# Shaping an antibody Fv against a Mucilaginibacter PIN-family toxin

The target is a putative toxin-antitoxin system toxin component of the PIN family, from Mucilaginibacter.

Target sequence: MTIVLDCNIWLSLAISRQTNFLYQLQKSGINVATCQDLFEELSNVLSRSKFKKYFSDVDIKNLLDIYNLITNTYHISKIERVVSDKKDNYLFALSKMAKADYFITGDKLLLQVNKYELTLMVTLSDFKKIVAANF

Starting Fv, numbered sequentially along each chain: VH: EVQLQQSGAELVKPGSSVKISCKTSGDTSTYLRMNWVKQSHGKSLEWIGNINPKTGNTRYNQKFKGKATLTVDKSSSTAYIQLNSLTSEDSAVYYCARRGTRSAGGAPSGFAYWGQGTTLTVSS VL: DIVMTQSPASLSASVGDTVTITCRASEFVDKLLTWYQQKQGGSPQLLVYAVKFLADAVPSRFSGSGSGTQFSLKINRLQPEDFGTYYCQHFASLPTAFGGGTKLEIK

Computed backbone of the complex, before any changes:
């Protein structure tokens, strides 16, 4: 199984202290796909002053260590327009390149896409149920 | 192509045990669990449980805990269900089933692969 | 445990008819709902996944709809090969559970 986690899912798991779920994905043999654009978006969000009340420097290091441990990086050469927000279209390109089964997001506009190619758009809550039922 | 091949029909006496096999061929590289499903009266479908083919870890529907025991033989890519203390209520068709992985036109959820079914008849 | 209530239990229809089968969950299952078709003497076959997406080679005259706890499978212009039994299933929790089935018979 191959998945894509949007940037806000990485942040949500860290803020809610659910990083054990990320280790569970690796132990289950689930391929967590990423790319340079996702790493840059995550790094930029973690550097913002309004997130510093949620994250110490140690918390940020721990999240990035988990990210580096569990992800496989893909090179994105073609980005098609799927949605109007151009920052989200690289995630669809990543999903296609990695042949992802699931794209996990909380964004309602991305969830309205519902399916892109063979990739199903799901919430984190639904994805946790899928993992619990199948792994 | 993934294919699930089950052992043949069984006719057994009440109080005995039976073991049904499900052999996987094709793509076996996934960590996905093998599921077992009971079909009673040619209509009702009930999920019995599943087993992780790599670790042997099991999950059971509470209704079938104590009735069914799920095992795997990793060397032969074969999953098993053992049914104990058989009664006429255990007479049914038993399926193994597995969810799909990504493929062209494949389903990312639901049971995409089913065995052919094994008919169990418990007769006095 | 989440209970799936499927209706009707049986349905007689003619070739060319449009039929609708419903499935209700006792708890919220969102997108985690699947439909199967089982022809006589065969195993269940995946028909619709994630409420509305057709499995490979399934004709476009099949459509799934619904959300939350209420779901439907619609078959337009019923064909002879569509007769059989239809099941819904949820994957929202363990145990996963099936509806009681709808037997679709030729009139």
């Amino acid at each position: 199984m191959t998945i894509v986690l949007d940037c806000n899912i990485w942040l949500s798991l860290a803020i809610s202290r659910q990083t054990n779920f990320l280790y569970q994905l690796q132990k289950s043999g689930i391929n967590v796909a990423t790319c340079q654009d996702l790493f840059e978006e995550l790094s930029n969000v973690l550097s913002r002053s309004k997130f510093k009340k949620y994250f110490s420097d140690v918390d940020i290091k721990n999240l990035l260590d988990i990210y580096n441990l569990i992800t496989n990086t893909y090179h994105i050469s073609k980005i098609e327009r799927v949605v109007s927000d151009k920052k989200d279209n690289y995630l669809f390109a990543l999903s296609k390149m990695a042949k992802a089964d699931y794209f996990i997001t909380g964004d309602k506009l991305l969830l309205q896409v519902n399916k892109y190619e063979l990739t199903l758009m799901v919430t984190l809550s639904d994805f946790k149920k899928i993992v619990a039922a199948n792994f | 192509e993934v294919q699930l091949q089950q052992s043949g029909a069984e006719l057994v006496k009440p109080g005995s045990s039976v073991k049904i096999s499900c052999k996987t061929s094709g793509d076996t590289s996934t960590y996905l669990r093998m599921n077992w499903v009971k079909q009673s009266h040619g209509k009702s479908l009930e999920w019995i449980g599943n087993i992780n083919p790599k670790t042997g870890n099991t999950r059971y529907n509470q209704k079938f805990k104590g009735k069914a025991t799920l095992t795997v033989d990793k060397s032969s890519s074969t999953a098993y269900i053992q049914l104990n203390s058989l009664t006429s209520e255990d007479s049914a068709v038993y399926y193994c089933a597995r969810r799909g992985t990504r493929s062209a036109g494949g389903a990312p959820s639901g049971f995409a692969y089913w065995g052919q079914g094994t008919t169990l008849t418990v007769s006095s | 445990d989440i209970v799936m209530t499927q209706s009707p239990a049986s349905l007689s229809a003619s070739v060319g008819d449009t039929v609708t089968i419903t499935c209700r969950a006792s708890e919220f299952v969102d997108k985690l709902l699947t439909w199967y078709q089982q022809k006589q003497g065969g195993s269940p076959q995946l028909l619709v996944y994630a409420v509305k997406f057709l499995a490979d080679a399934v004709p476009s005259r099949f459509s799934g709809s619904g959300s939350g706890t209420q779901f439907s499978l619609k078959i337009n212009r019923l064909q002879p090969e569509d007769f059989g039994t239809y099941y819904c299933q949820h994957f929202a929790s363990l145990p996963t559970a099936f509806g009681g089935g709808t037997k679709l018979e030729i009139k």

Nothing here is measured experimentally; all structures and binding effects are computational predictions.

## The light-chain CDR-L2 and CDR-L3 loops

Before light-chain A50F/F53D goes on the order sheet, is it predicted to hurt binding?

Result: Yes, predicted binding suffers badly. In the starting design, both CDR-L2 residues rest against the target's L120, and F53 also lies against N114 and K115. The mutant has no reliable docked arrangement. A bulky ring may crowd L120, or a charge may be a poor substitute for F53, but the pair cannot be separated. The starting design remains the current lead.

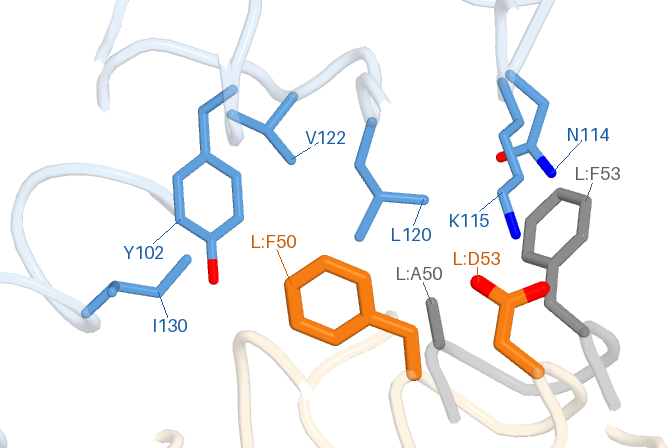
Light-chain A50F/F53D near target N114, K115 and L120, with old side chains gray, new ones orange and target residues blue. Dashes in these pictures mark polar contacts in a single prediction; some don't hold up in repeat predictions, and the text doesn't count them.

Does light-chain F91Y weaken or strengthen predicted binding?

Result: It weakens it sharply. F91, in CDR-L3, only grazes the target's K129, yet adding a hydroxyl leaves the complex without a dependable pose. So faint a contact does not explain the loss, and phenylalanine stays.

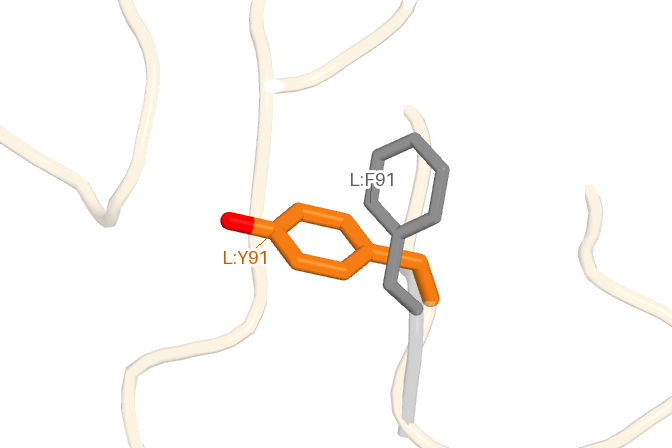
Light-chain F91Y laid onto the earlier design's pose, with no target residue close enough to draw.

## Around CDR-H1 and CDR-L1

What would you expect heavy-chain Y31V with light-chain L32F to do to binding?

Result: Probably weaken it a great deal. Heavy-chain Y31 leans on the target's S28 and G29, while light-chain L32 nestles against D126, K129 and I130. The mutant cannot be placed with confidence and is dropped. Valine may offer too little at one site, or phenylalanine too much bulk at the other.

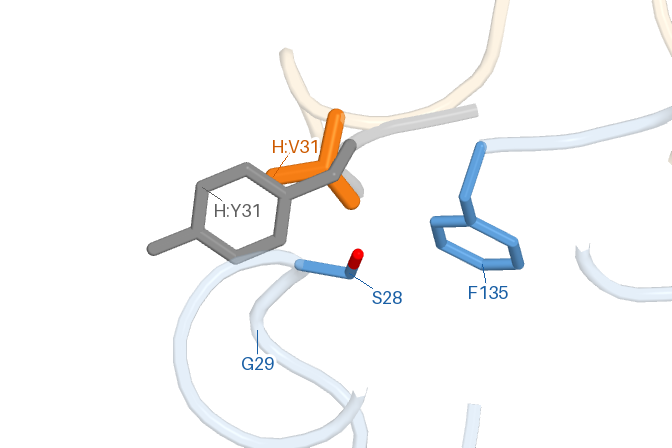
Heavy-chain Y31V beside target S28, G29 and F135.

Is heavy-chain L32I predicted to bind more tightly than the current lead?

Result: No, modelled binding is far weaker. This CDR-H1 leucine sits against the target's terminal F135, and with isoleucine no trustworthy pose emerges. The two residues are equally large and similarly greasy, so shape may matter: isoleucine branches closer to the backbone. Leucine is kept.

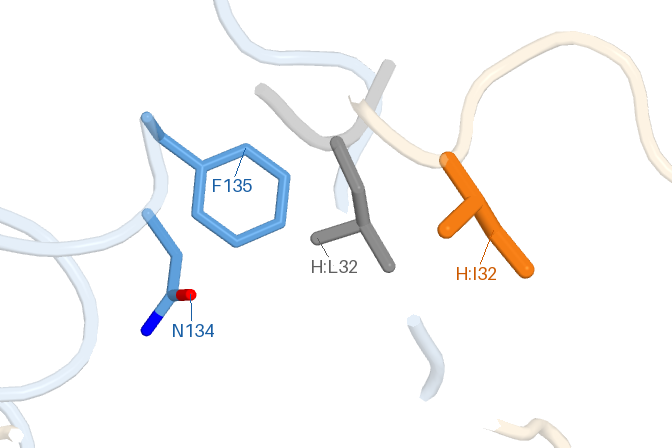
Heavy-chain L32I beside target N134 and F135.

With heavy-chain L32F and light-chain L32M, would you expect a stronger or weaker binder?

Result: Much weaker, by prediction. The heavy-chain leucine beside the target's F135 becomes a ring, and the light-chain leucine beside D126, K129 and I130 becomes longer and more flexible. Staying hydrophobic is not enough to preserve a credible complex, though either replacement could be responsible. Both leucines stay.

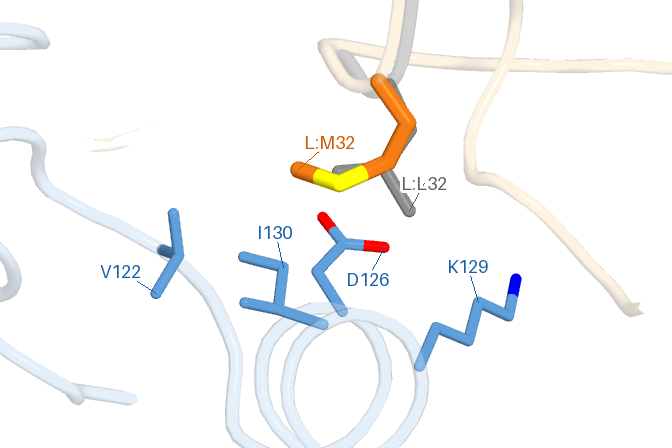
Light-chain L32M among target V122, D126, K129 and I130.

Would heavy-chain L32I with light-chain A92G be preferred over the current lead?

Result: No, the current lead is predicted to bind far better. A92, in CDR-L3, just brushes the target's K129, and the mutant's docking is again uncertain. Disturbing the heavy-chain leucine beside target F135 with L32I is already damaging alone, so this shows only that glycine does not rescue it.

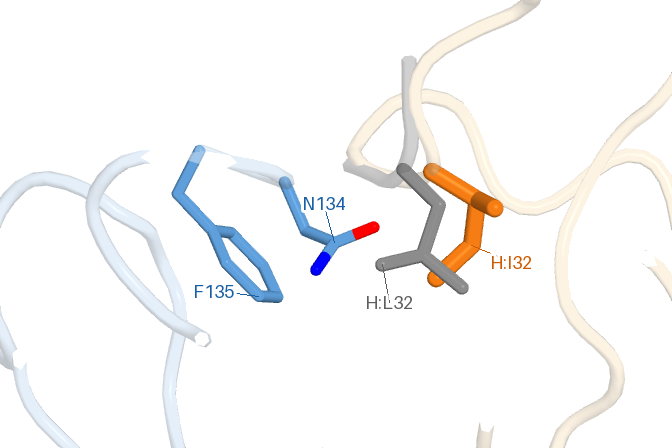
Heavy-chain L32I laid onto the earlier design's pose, near target N134 and F135.

Before ordering heavy-chain N50D with light-chain L32R, should we expect it to hurt binding?

Result: Yes, computed binding falls steeply. N50, in CDR-H2, hydrogen-bonds to the backbone of the target's A133, and aspartate lacks its amide donor. Light-chain R32 could in principle pair with target D126, but it also brings positive charge toward K129. No reliable pose is available to test either idea, and neither replacement is kept.

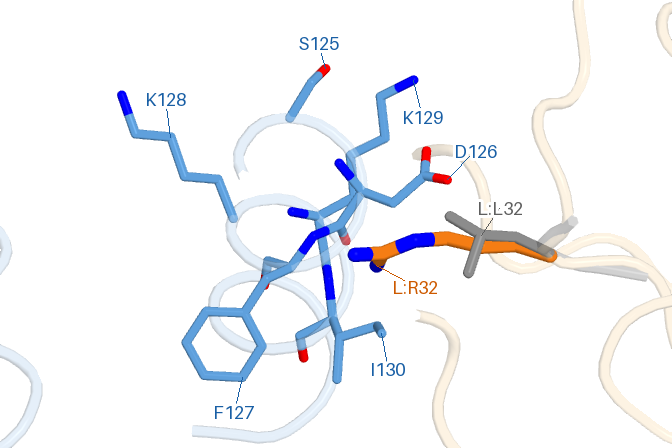
Light-chain L32R laid onto the earlier design's pose, near target D126, K129 and I130.

## CDR-H3 and its neighboring loops

Does heavy-chain P108L with light-chain F91Y weaken or strengthen modelled binding?

Result: It weakens it greatly. P108, in CDR-H3, touches the target's L120 and makes a backbone hydrogen bond to Y102. Leucine would remove proline's constraint on the loop, but F91Y costs a dependable pose even alone. The same loss here says little about P108L, and the current lead stands.

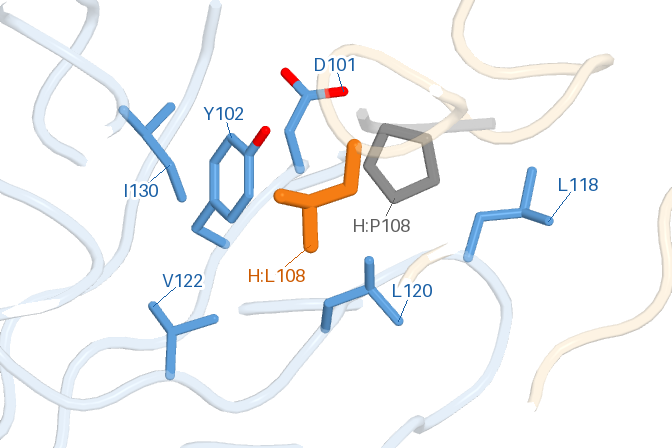
Heavy-chain P108L near target Y102, L118 and L120.

What, if anything, should heavy-chain T101N/G105Y do to binding?

Result: Probably weaken it severely. T101 only skims the target's D101, and G105 has no lasting target contact, so contacts do not explain why the mutant fails to dock convincingly. CDR-H3 may need the backbone freedom of glycine, but that is a guess. Both replacements are discarded.

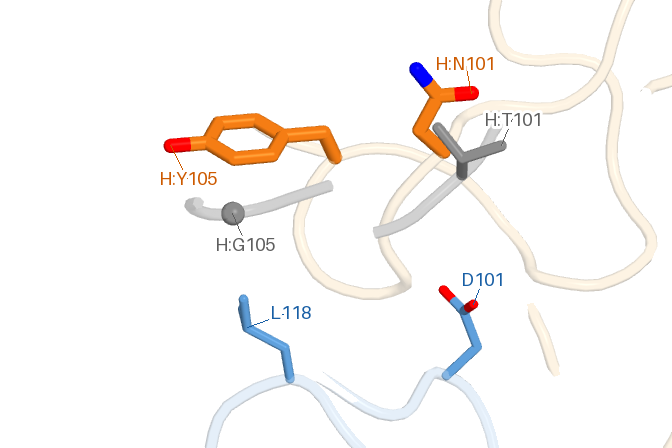
Heavy-chain T101N/G105Y near target D101 and L118.

Is heavy-chain S109G with light-chain F91Q predicted to bind more tightly than the current lead?

Result: Yes, it is predicted to bind more tightly. The old residues lightly touch the target's Y102 and K129, respectively, and neither new one makes a steady contact. Hydrogen bonds are even lost, from heavy-chain R59 to the target's F135 backbone and from the heavy-chain P108 backbone to Y102.

The contacts do not explain the gain, which may come from how the loops settle. Both replacements enter the current lead, with the credit undivided.

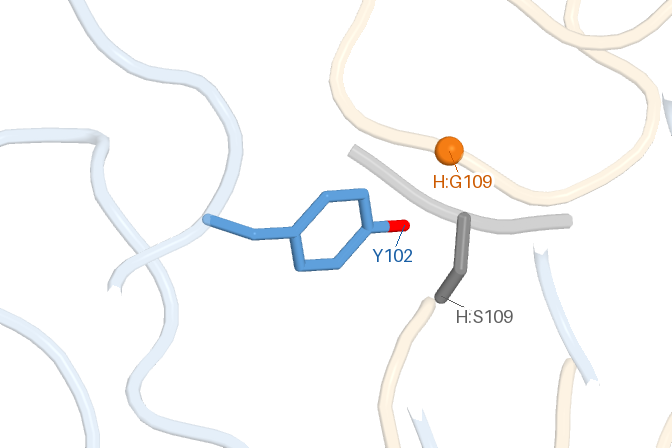
Heavy-chain S109G beside target Y102.

Would heavy-chain Y31N/R99P make a stronger or weaker binder?

Result: Stronger, in the prediction. In the current lead, Y31 lies against the target's S28, G29 and F135. Asparagine lets go of G29, keeps S28 and F135, and adds a hydrogen bond to the S28 backbone, a job that suits a short amide.

At the base of CDR-H3, R99 touches target M1, Y102 and N134 and hydrogen-bonds to Y102. Proline retains only N134, while heavy-chain P108 now settles against Y102. The new hydrogen bond or a stiffer loop could each help, and both replacements are carried forward.

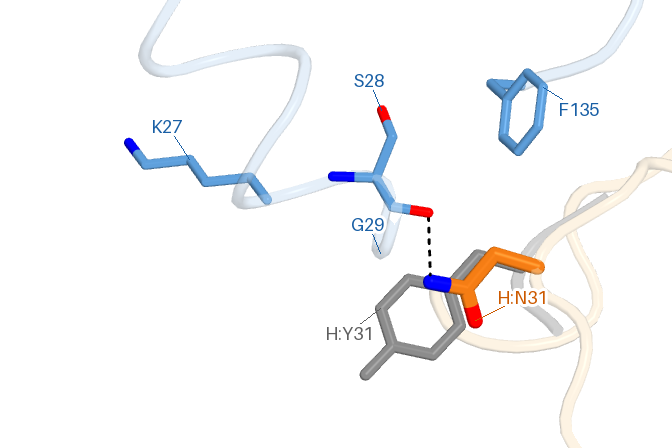
Heavy-chain Y31N near target S28, G29 and F135.

## The patches at target N114, D126 and F135

Would light-chain F53N be preferred over the current lead?

Result: Yes, it is predicted to bind better. The phenylalanine's contacts with the target's N114, K115 and L120 give way to a hydrogen bond with N114. Light-chain K52 also comes to rest against N114, while hydrogen bonds from light-chain K31 to N114 and Y49 to K115 disappear.

This replacement is made alone, so it earns the credit and joins the current lead. A neutral amide seems to suit this polar patch better than a ring. Whether aspartate could serve remains open, since it is tried only alongside A50F.

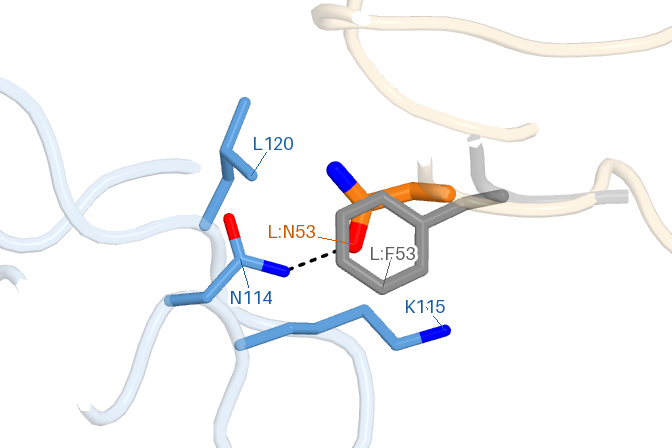
Light-chain F53N near target N114, K115 and L120.

Before heavy-chain R33K with light-chain D30Y is ordered, is it expected to hurt binding?

Result: Yes, predicted binding suffers heavily. Like arginine, heavy-chain K33 lies against the target's N134 and F135 and keeps a backbone-to-backbone hydrogen bond with N134. However, it loses the hydrogen bond to the F135 backbone, and heavy-chain R59 loses its bond to the A132 backbone.

Light-chain Y30 removes a negative charge beside the target's D126, but only grazes D126 and K129. A loosened hold on the target's tail is a plausible cause, though tyrosine may share the blame. Neither replacement is kept.

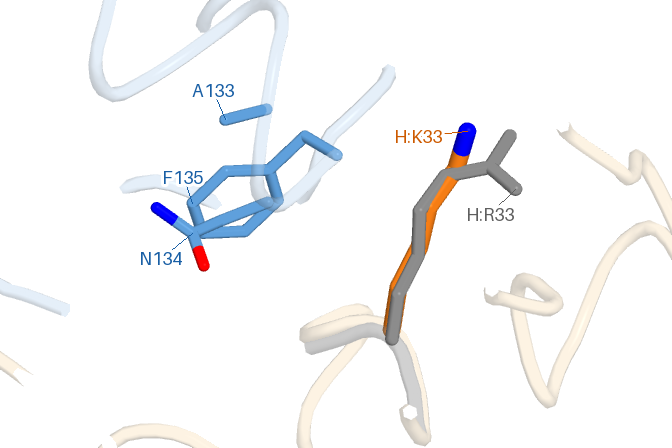
Heavy-chain R33K beside target A133, N134 and F135.

Does heavy-chain A104D with light-chain D30S weaken or strengthen predicted binding?

Result: It strengthens it. In CDR-L1, D30 presses against the target's D126, placing like charges together. Serine removes that repulsion and hydrogen-bonds to D126, which tyrosine does not do. Heavy-chain position 104 has no steady target contact before or after. Serine is therefore the likelier contributor, although it is not isolated, and both replacements are kept.

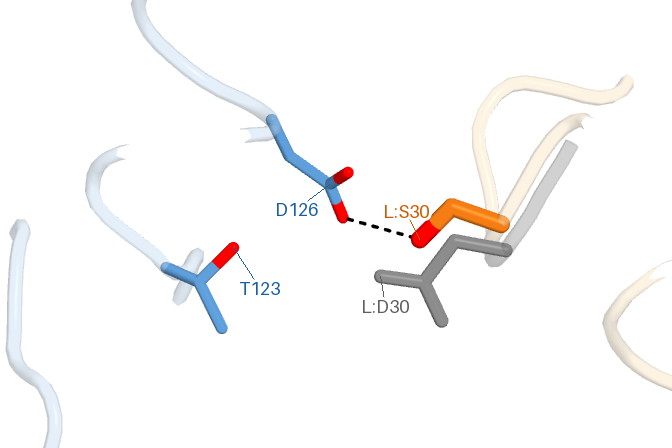
Light-chain D30S near target T123 and D126.

## The whole interface

The best design overall carries heavy-chain Y31N/R99P/A104D/S109G and light-chain D30S/F53N/F91Q. It is predicted to bind far better than the start, with a confidently modelled interface.

Final Fv: VH: EVQLQQSGAELVKPGSSVKISCKTSGDTSTNLRMNWVKQSHGKSLEWIGNINPKTGNTRYNQKFKGKATLTVDKSSSTAYIQLNSLTSEDSAVYYCARPGTRSDGGAPGGFAYWGQGTTLTVSS VL: DIVMTQSPASLSASVGDTVTITCRASEFVSKLLTWYQQKQGGSPQLLVYAVKNLADAVPSRFSGSGSGTQFSLKINRLQPEDFGTYYCQHQASLPTAFGGGTKLEIK

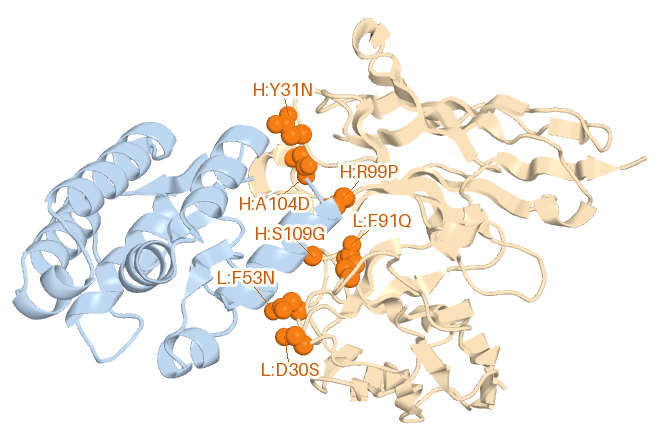
The final complex, with the target pale blue, the binder pale orange and side chains that differ from the start as orange spheres.

The predictions favor a heavy chain that grips the target's tail, A132 through F135. Leucine at 32 supplies nonpolar contact, while R33, N50 and R59 hydrogen-bond to the target backbone. In CDR-H3, P99 meets target N134, P108 and the G109 backbone engage Y102, and R102 hydrogen-bonds to A100, D101, E117 and T119, though R102 itself is never varied.

On the light chain, the favored design keeps nonpolar contacts: L32 against target D126, K129 and I130, Y49 and A50 against L120, and L94 against A133. At polar spots, the predictions favor small, neutral hydrogen-bonding side chains: heavy-chain N31 for the target's S28 backbone, light-chain N53 for N114 and light-chain S30 for D126.

They argue most directly against isoleucine at heavy-chain 32 and tyrosine at light-chain 91. With less certainty, because those replacements come in pairs, they also discourage replacing light-chain L32, shortening heavy-chain R33 or leaving a negative charge facing the target's D126.